Biochemist: How does a small helical binder grip a surface where greasy side chains lie among charged and polar ones? It has to bury the former without stranding the latter. Our target is a DUF721 domain-containing protein from Streptomyces.

Target sequence: MGGVMGRWPQIVGDDLANHCVPLRYDEDPAARVLTVSCDSTAWATQLRLLAPQLVARLNADLGQGTVRMIKVVGPGARSAGSGRCGRPAARGPATPTAEALLSPGR

Starting minibinder: SIDDDIKEALKAFEKFIKDLTNGNEKLIEKLKKMWEKVLRKILENGLSAEEQDKMAKIVYKQMMKIIKKN

Predicted complex (target, then binder):
Amino acid sequence: MGGVMGRWPQIVGDDLANHCVPLRYDEDPAARVLTVSCDSTAWATQLRLLAPQLVARLNADLGQGTVRMIKVVGPGARSAGSGRCGRPAARGPATPTAEALLSPGR
Amino acid sequence: SIDDDIKEALKAFEKFIKDLTNGNEKLIEKLKKMWEKVLRKILENGLSAEEQDKMAKIVYKQMMKIIKKN
Repeated sequence: MGGVMGRWPQIVGDDLANHCVPLRYDEDPAARVLTVSCDSTAWATQLRLLAPQLVARLNADLGQGTVRMIKVVGPGARSAGSGRCGRPAARGPATPTAEALLSPGR
Repeated sequence: SIDDDIKEALKAFEKFIKDLTNGNEKLIEKLKKMWEKVLRKILENGLSAEEQDKMAKIVYKQMMKIIKKN
């Protein structure tokens, strides 16, 4: 999580990083998919164009084989379904309630 | 607006391809015009994410072909 996510602005440049934000990185060796959200259709489309070169840059910086592909999610597009991919937008944390219980309560 | 979105995207595109083209300004302008036409068509016609991906892949292949020639 920290490697790809932490290096995103330096690797892709400030312009793209201001409009496109990595949501998650599936580190499973068979997947290695970086999901990126864009704030407009124009930026989503441009990210789709640049993806092969961005994958090459990410792997050059982080180590070969780190990212296999970039999955693009735009403002009007849904990655897996309408509204939610089975969950609210906070996909990493599955449940806010469970998160709150774990944090303050032992 | 569509025009503002395209203008901003092309600024970043130009910056990105300067490295790929070694600063060849004629090549950069050619690639910018090509990408602008595709972007405008996608945005003005509201093409789906699938169509966006398909067109982006076609343009990428053409772009890299043009860059390799120069």

Structural biologist: Every structure and change in binding here is a model's prediction, not an observation. Of the binder's three helices, the first lies along target W43, Q46, L50 and R57, while the others meet target T45, R48 and L49.

Biochemist: What does D5E+A9V+A56V do to the binder?

Structural biologist: It is predicted to stabilize the complex and becomes the running best. The longer E5 reaches a hydrogen bond with target S40, V9 adds contact with target A42, W43 and Q46, and V56 stays against target R48 and L49. Modest growth probably fills space, though no substitution can be credited alone.

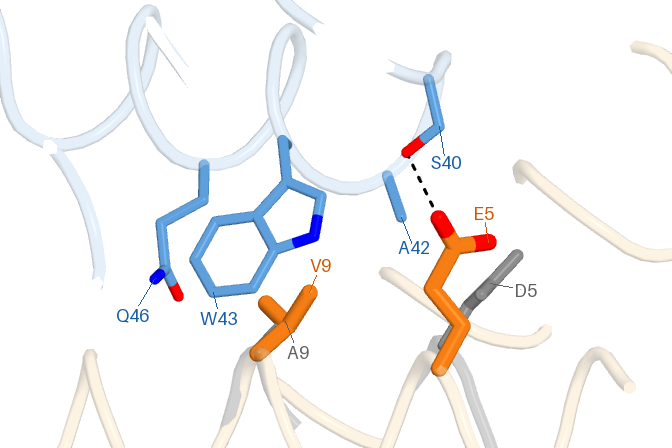
A9V and D5E near target S40, A42, W43 and Q46, with old side chains gray, new ones orange and target residues blue. Each close-up shows one of several predicted models, with close polar atoms joined by dashes; the description keeps to bonds found in a majority of the models.

Biochemist: Building on that, E5P+A12E+L20A?

Structural biologist: The calculation strongly disfavors it. P5 cannot hydrogen-bond to target S40, and A20 no longer reaches target Q53. E12 loses contact with target D15, plausibly through repulsion between acids.

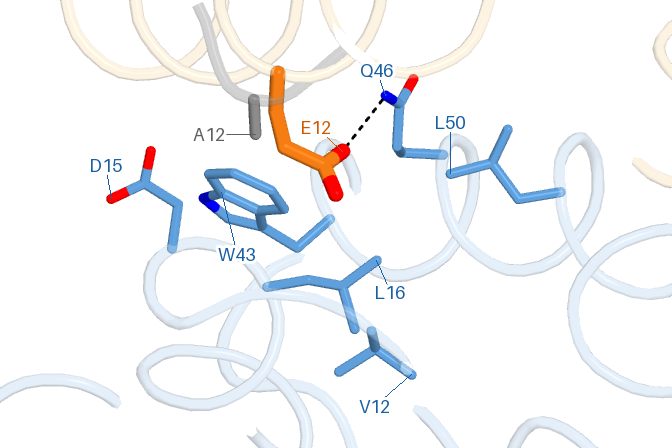
A12E near target D15, W43 and Q46.

Biochemist: And F13M+V56E?

Structural biologist: The predicted effect is strongly negative. M13 gives up the ring's contacts with target L49 and L50. E56 gains a salt bridge to target R48, but holding a charge against target L49 may be costly.

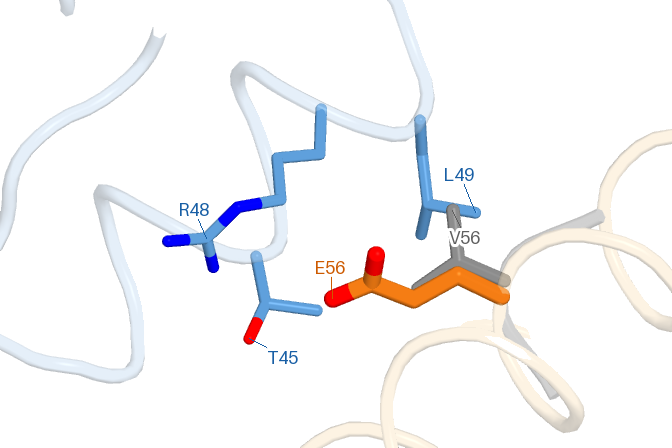
V56E near target T45, R48 and L49.

Biochemist: How does A12G+F16K+V56A fare?

Structural biologist: It is less likely to bind, by the model. G12 retains little contact, and glycine tends to loosen helices. K16 hydrogen-bonds to the backbone of target V12 but abandons target Q53, L54 and R57. A56 keeps valine's partners.

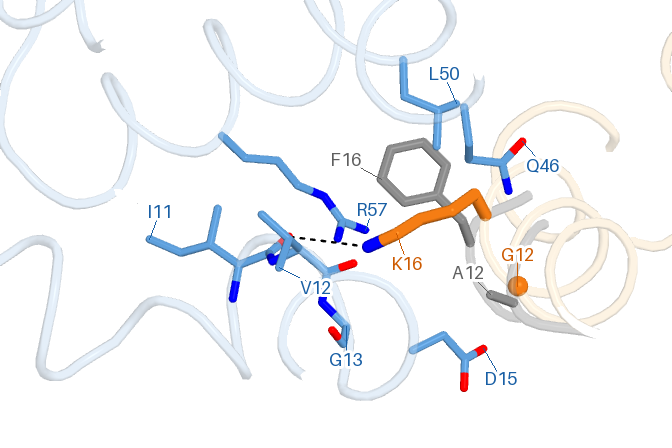
F16K and A12G near target V12, D15, Q46, L50 and R57.

Biochemist: What about A12I+W35L+Y60D?

Structural biologist: That is predicted to destabilize the complex. I12 keeps alanine's neighbors, so I suspect the missing rings. W35 covers target T45, Q46 and L49, and Y60 covers target L49 and P52. Their replacements hardly reach the surface, and hydrogen bonds to target Q46 and Q53 vanish.

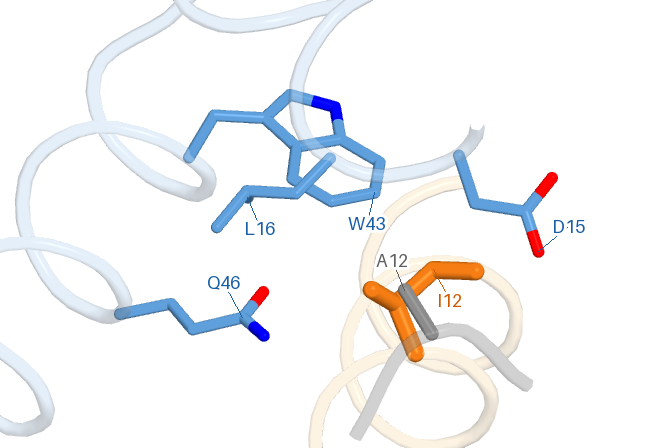
A12I near target D15, L16, W43 and Q46.

Biochemist: V9A+I42K+V59F?

Structural biologist: This mutant is much less likely to bind, by the model. A9 surrenders valine's contact with target A42, and binder E5 loses target S40. K42 hydrogen-bonds to target T45 but brings positive charge near target R48. F59 finds no partner beyond target L49.

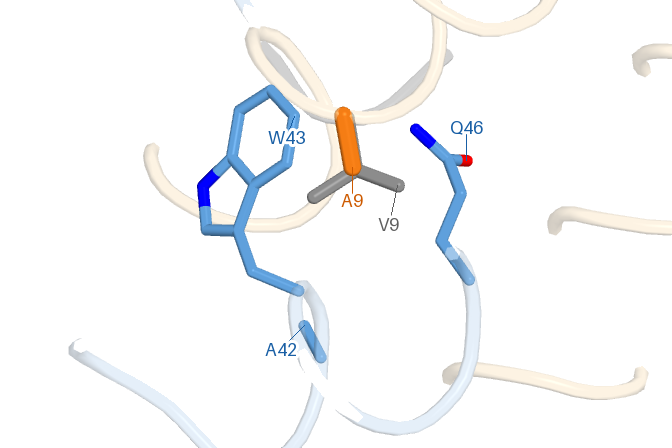
V9A near target A42, W43 and Q46.

Biochemist: What happens with F16N+L39F+Q52H?

Structural biologist: The calculation disfavors it. N16 hydrogen-bonds to target V12 and R57, H52 does so to target T45 and R48, and F39 adds contact with target A42. These gains may not repay losing the phenylalanine's cover of target Q53 and L54.

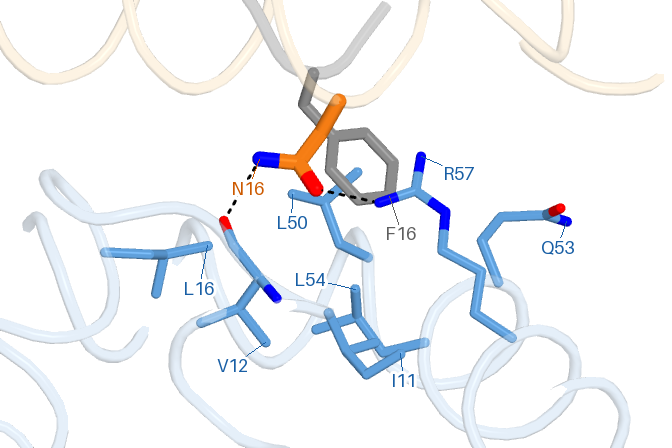
F16N near target V12, L50, Q53, L54 and R57.

Biochemist: And F13M+V56P?

Structural biologist: It is predicted to destabilize the complex greatly. M13 again loses target L49. P56 keeps valine's partners, but proline lacks the amide hydrogen a helix needs, and distortion could explain binder Y60 leaving target P52.

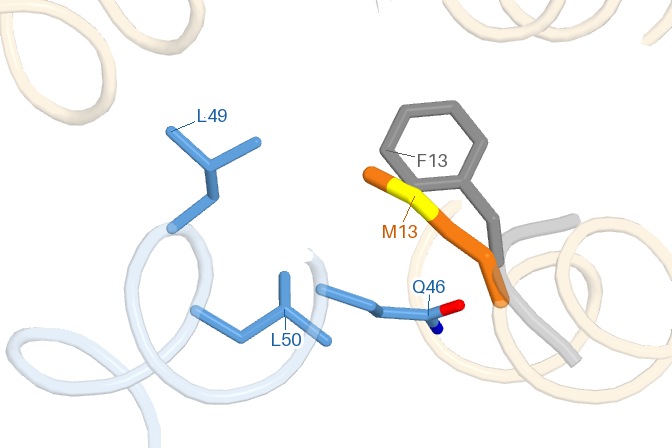
F13M near target Q46, L49 and L50.

Biochemist: How about L39E+L43Y+V56K?

Structural biologist: The predicted effect is large and negative. The binder shifts, E39 loses target T45, and Y43 lets go of target T41 and A42. K56 hydrogen-bonds to target T45 and Q46, apparently too little compensation for the lost nonpolar contact.

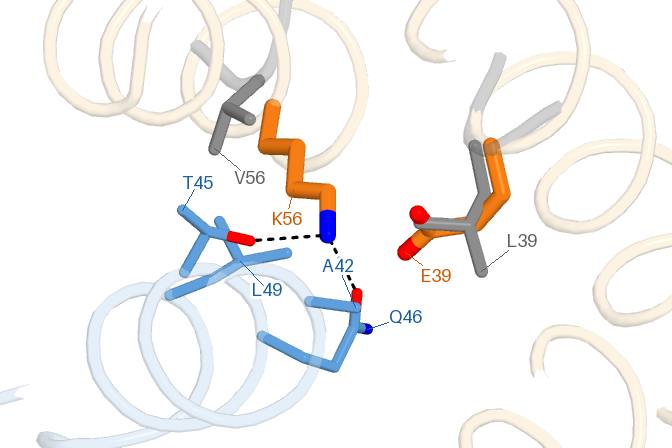
V56K and L39E near target A42, T45, Q46 and L49, with the old binder overlaid on the new pose.

Biochemist: What of A12S+F16I+A49E?

Structural biologist: The calculation favors it, making it the running best. S12 stays against target W43 and adds a hydrogen bond to target Q46. I16 touches less than phenylalanine but keeps target L50 and L54, while E49 reaches target G76. A small hydroxyl beside a retained hydrophobic patch seems a good fit, though the contributions are inseparable.

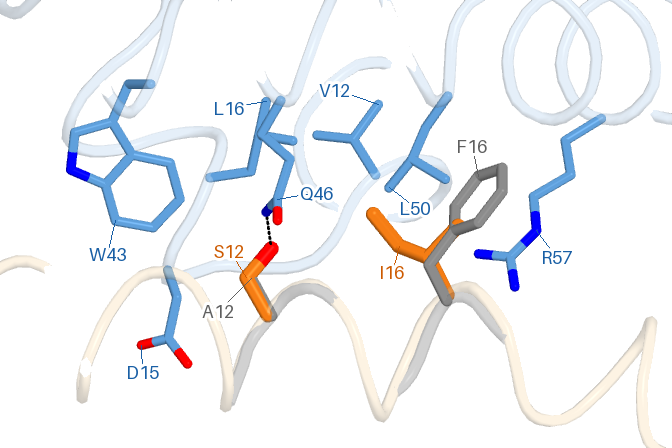
F16I and A12S near target D15, W43, Q46, L50 and R57, with the old binder overlaid on the new pose.

Biochemist: From there, V9M+I16Y+L43F?

Structural biologist: It is less likely to bind, by the model. Y16 spreads onto target L16, Q53 and R57, and M9 touches target A42, but F43 loses target T41. The binder shifts, and its E5 and S12 lose their hydrogen bonds to target S40 and Q46, perhaps displaced by the added bulk.

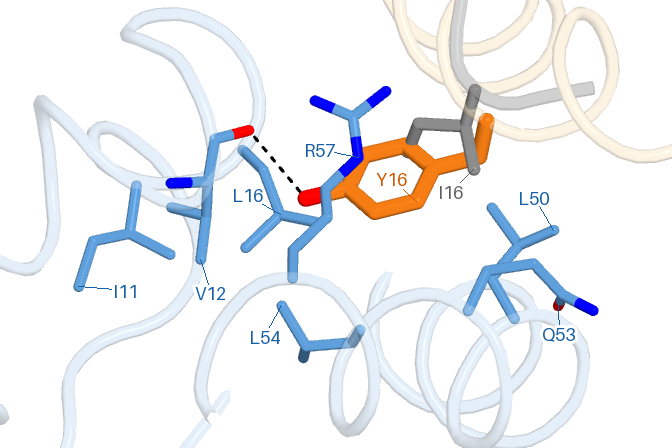
I16Y near target V12, L16, L50, Q53, L54 and R57, with the old binder overlaid on the new pose.

Biochemist: And E5F+S12L+L20T?

Structural biologist: The calculation weighs heavily against it. F5 and L12 both lie against target W43, but neither side chain can hydrogen-bond to target S40 or Q46. T20 only grazes target Q53. Extra grease seems a poor trade here.

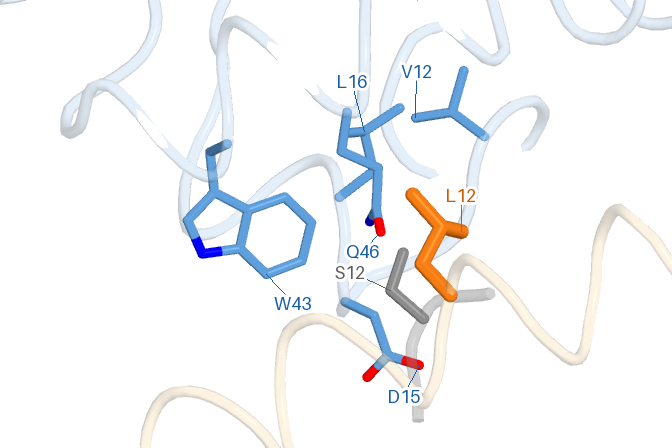
S12L near target L16, W43 and Q46.

Biochemist: E5D+E8L+I42H?

Structural biologist: The predicted effect is negative. D5 keeps the charge but appears too short for target S40. L8 forfeits the hydrogen bond to target H19 and most contact with target W43. H42 gains a hydrogen bond to target T45, seemingly not enough.

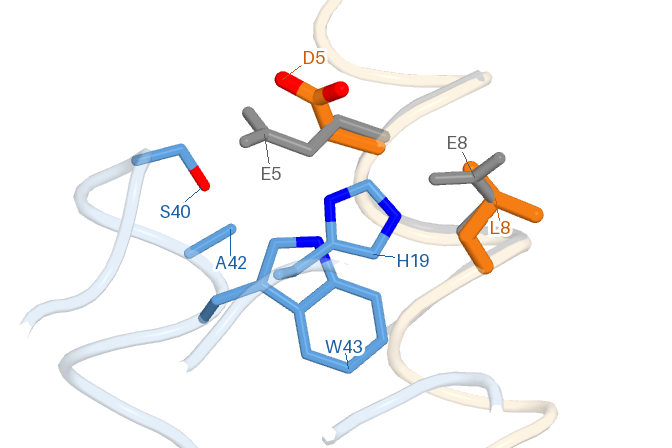
E8L and E5D near target H19, S40, A42 and W43.

Biochemist: What does E5T+V56F do?

Structural biologist: It is predicted to destabilize the complex substantially. T5 also misses the hydrogen bond to target S40. F56 adds contact with target T45 and R48, yet binder Y60 loses target L49, which suggests crowding.

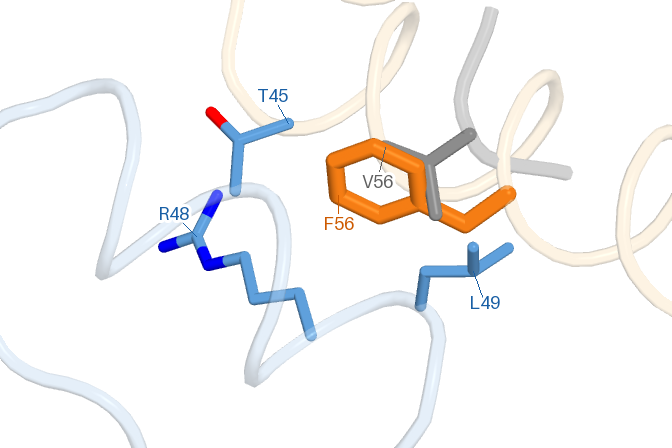
V56F near target T45, R48 and L49.

Biochemist: And F13Y+D53N?

Structural biologist: This mutant is more likely to bind, by the model, and becomes the running best. Y13 keeps a ring against target L49 and L50 while leaving target Q46. N53 just brushes target R48, and binder Y60 gains contact with target Q53. These small changes do not clearly explain the gain.

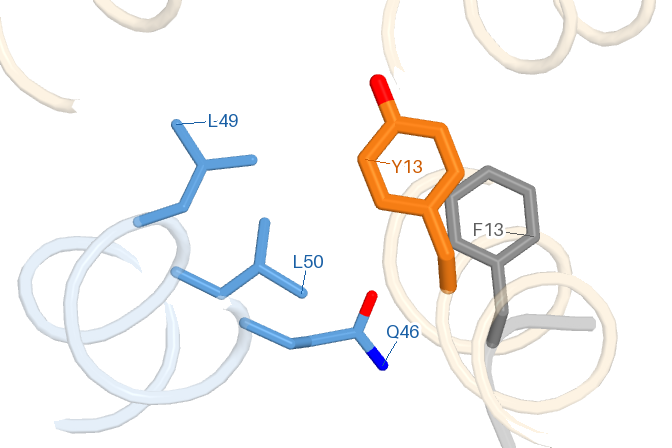
F13Y near target Q46, L49 and L50.

Biochemist: On that background, L39P+E49D+M64H?

Structural biologist: It is strongly disfavored by the calculation. In the running best, E49 both leans on target R48 and forms a salt bridge with it; D49 keeps only the bridge. H64 stays peripheral. P39 touches target A42 but may distort the binder's second helix.

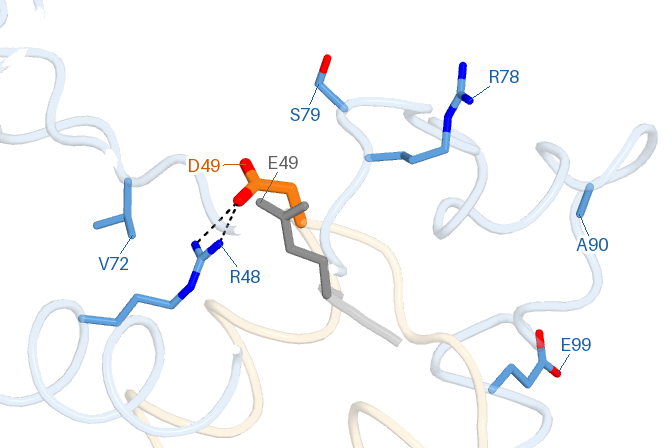
E49D near target R48, V72 and R78.

Biochemist: How does I16D+Q52D+V59M come out?

Structural biologist: Far less likely to bind, by the model. D16 and D52 form salt bridges with target R57 and R48, respectively, but binder D19 loses its own to R57. M59 stays on target L49. D16 also drops target L54, and stripping water from a carboxylate beside target L50 is probably expensive.

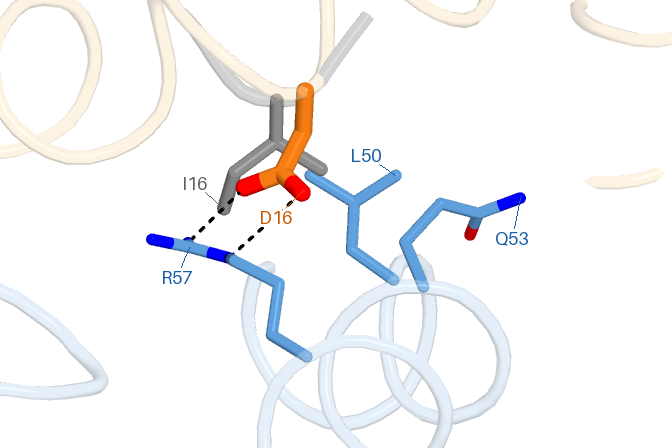
I16D near target L50, Q53 and R57, with the old binder overlaid on the new pose.

Biochemist: L39I+V56Y+V59L?

Structural biologist: The predicted effect is strongly negative. I39 stays marginal and L59 keeps target L49. Y56 adds target T45, while binder I16 loses target L54. As with phenylalanine, a ring at 56 may be too bulky.

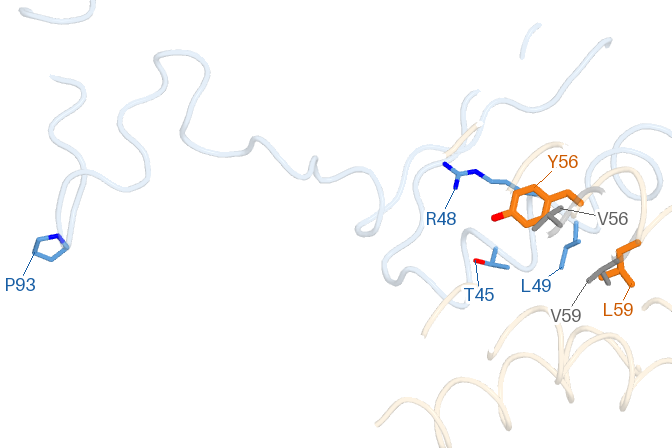
V56Y and V59L near target T45, R48 and L49.

Biochemist: And L39I+M63Y?

Structural biologist: It is predicted to destabilize the complex markedly. I39 gains contact with target A42 and T45, Y63 remains at the fringe, and binder Y60 rests less on target Q53. The contacts hardly account for so large a drop.

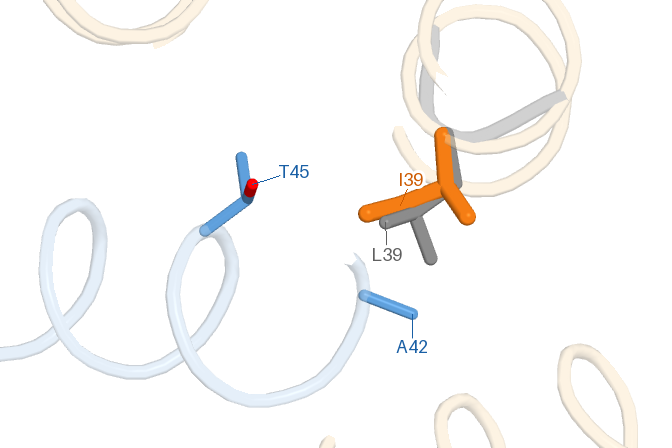
L39I near target A42 and T45, with the old binder overlaid on the new pose.

Biochemist: Which design is best overall?

Structural biologist: The one carrying D5E+A9V+A12S+F13Y+F16I+A49E+D53N+A56V. It is much more likely to bind than the start, by the model, and its predicted interface is confident.

Final sequence: SIDDEIKEVLKSYEKIIKDLTNGNEKLIEKLKKMWEKVLRKILENGLSEEEQNKMVKIVYKQMMKIIKKN

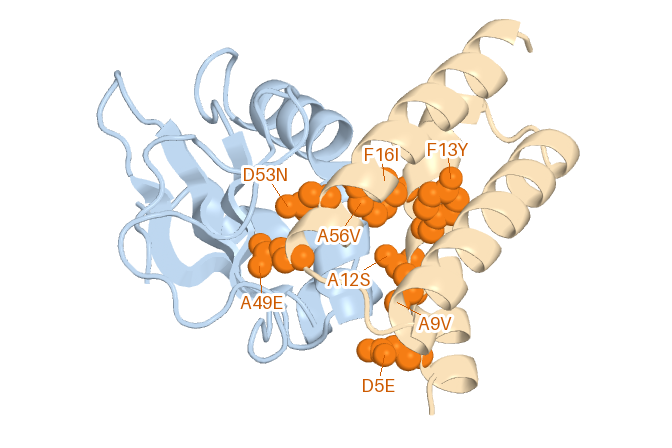
The whole final complex, with the target pale blue, the binder pale orange and side chains that differ from the start as orange spheres.

Biochemist: So what does this target want from a binder?

Structural biologist: The predictions favor a nonpolar center over target L49, L50 and L54: rings at binder positions 13, 35 and 60, isoleucine at 16, and compact valines at 56 and 59. Binder V9 and L43 cover the area around target A42.

Around that center they favor polar groups of the right length: binder E5 for target S40, a small S12 for target Q46, and binder K15, D19, E49 and E50 for salt bridges with target D15, R57, R48 and R91, respectively.

They argue against charge or rings at binder position 56, strongly polar residues at 16, bulk at 12, and proline within helices. Since substitutions always come in groups, these preferences are inferences, but new hydrogen bonds and salt bridges repeatedly fail to rescue mutants that give up nonpolar contact.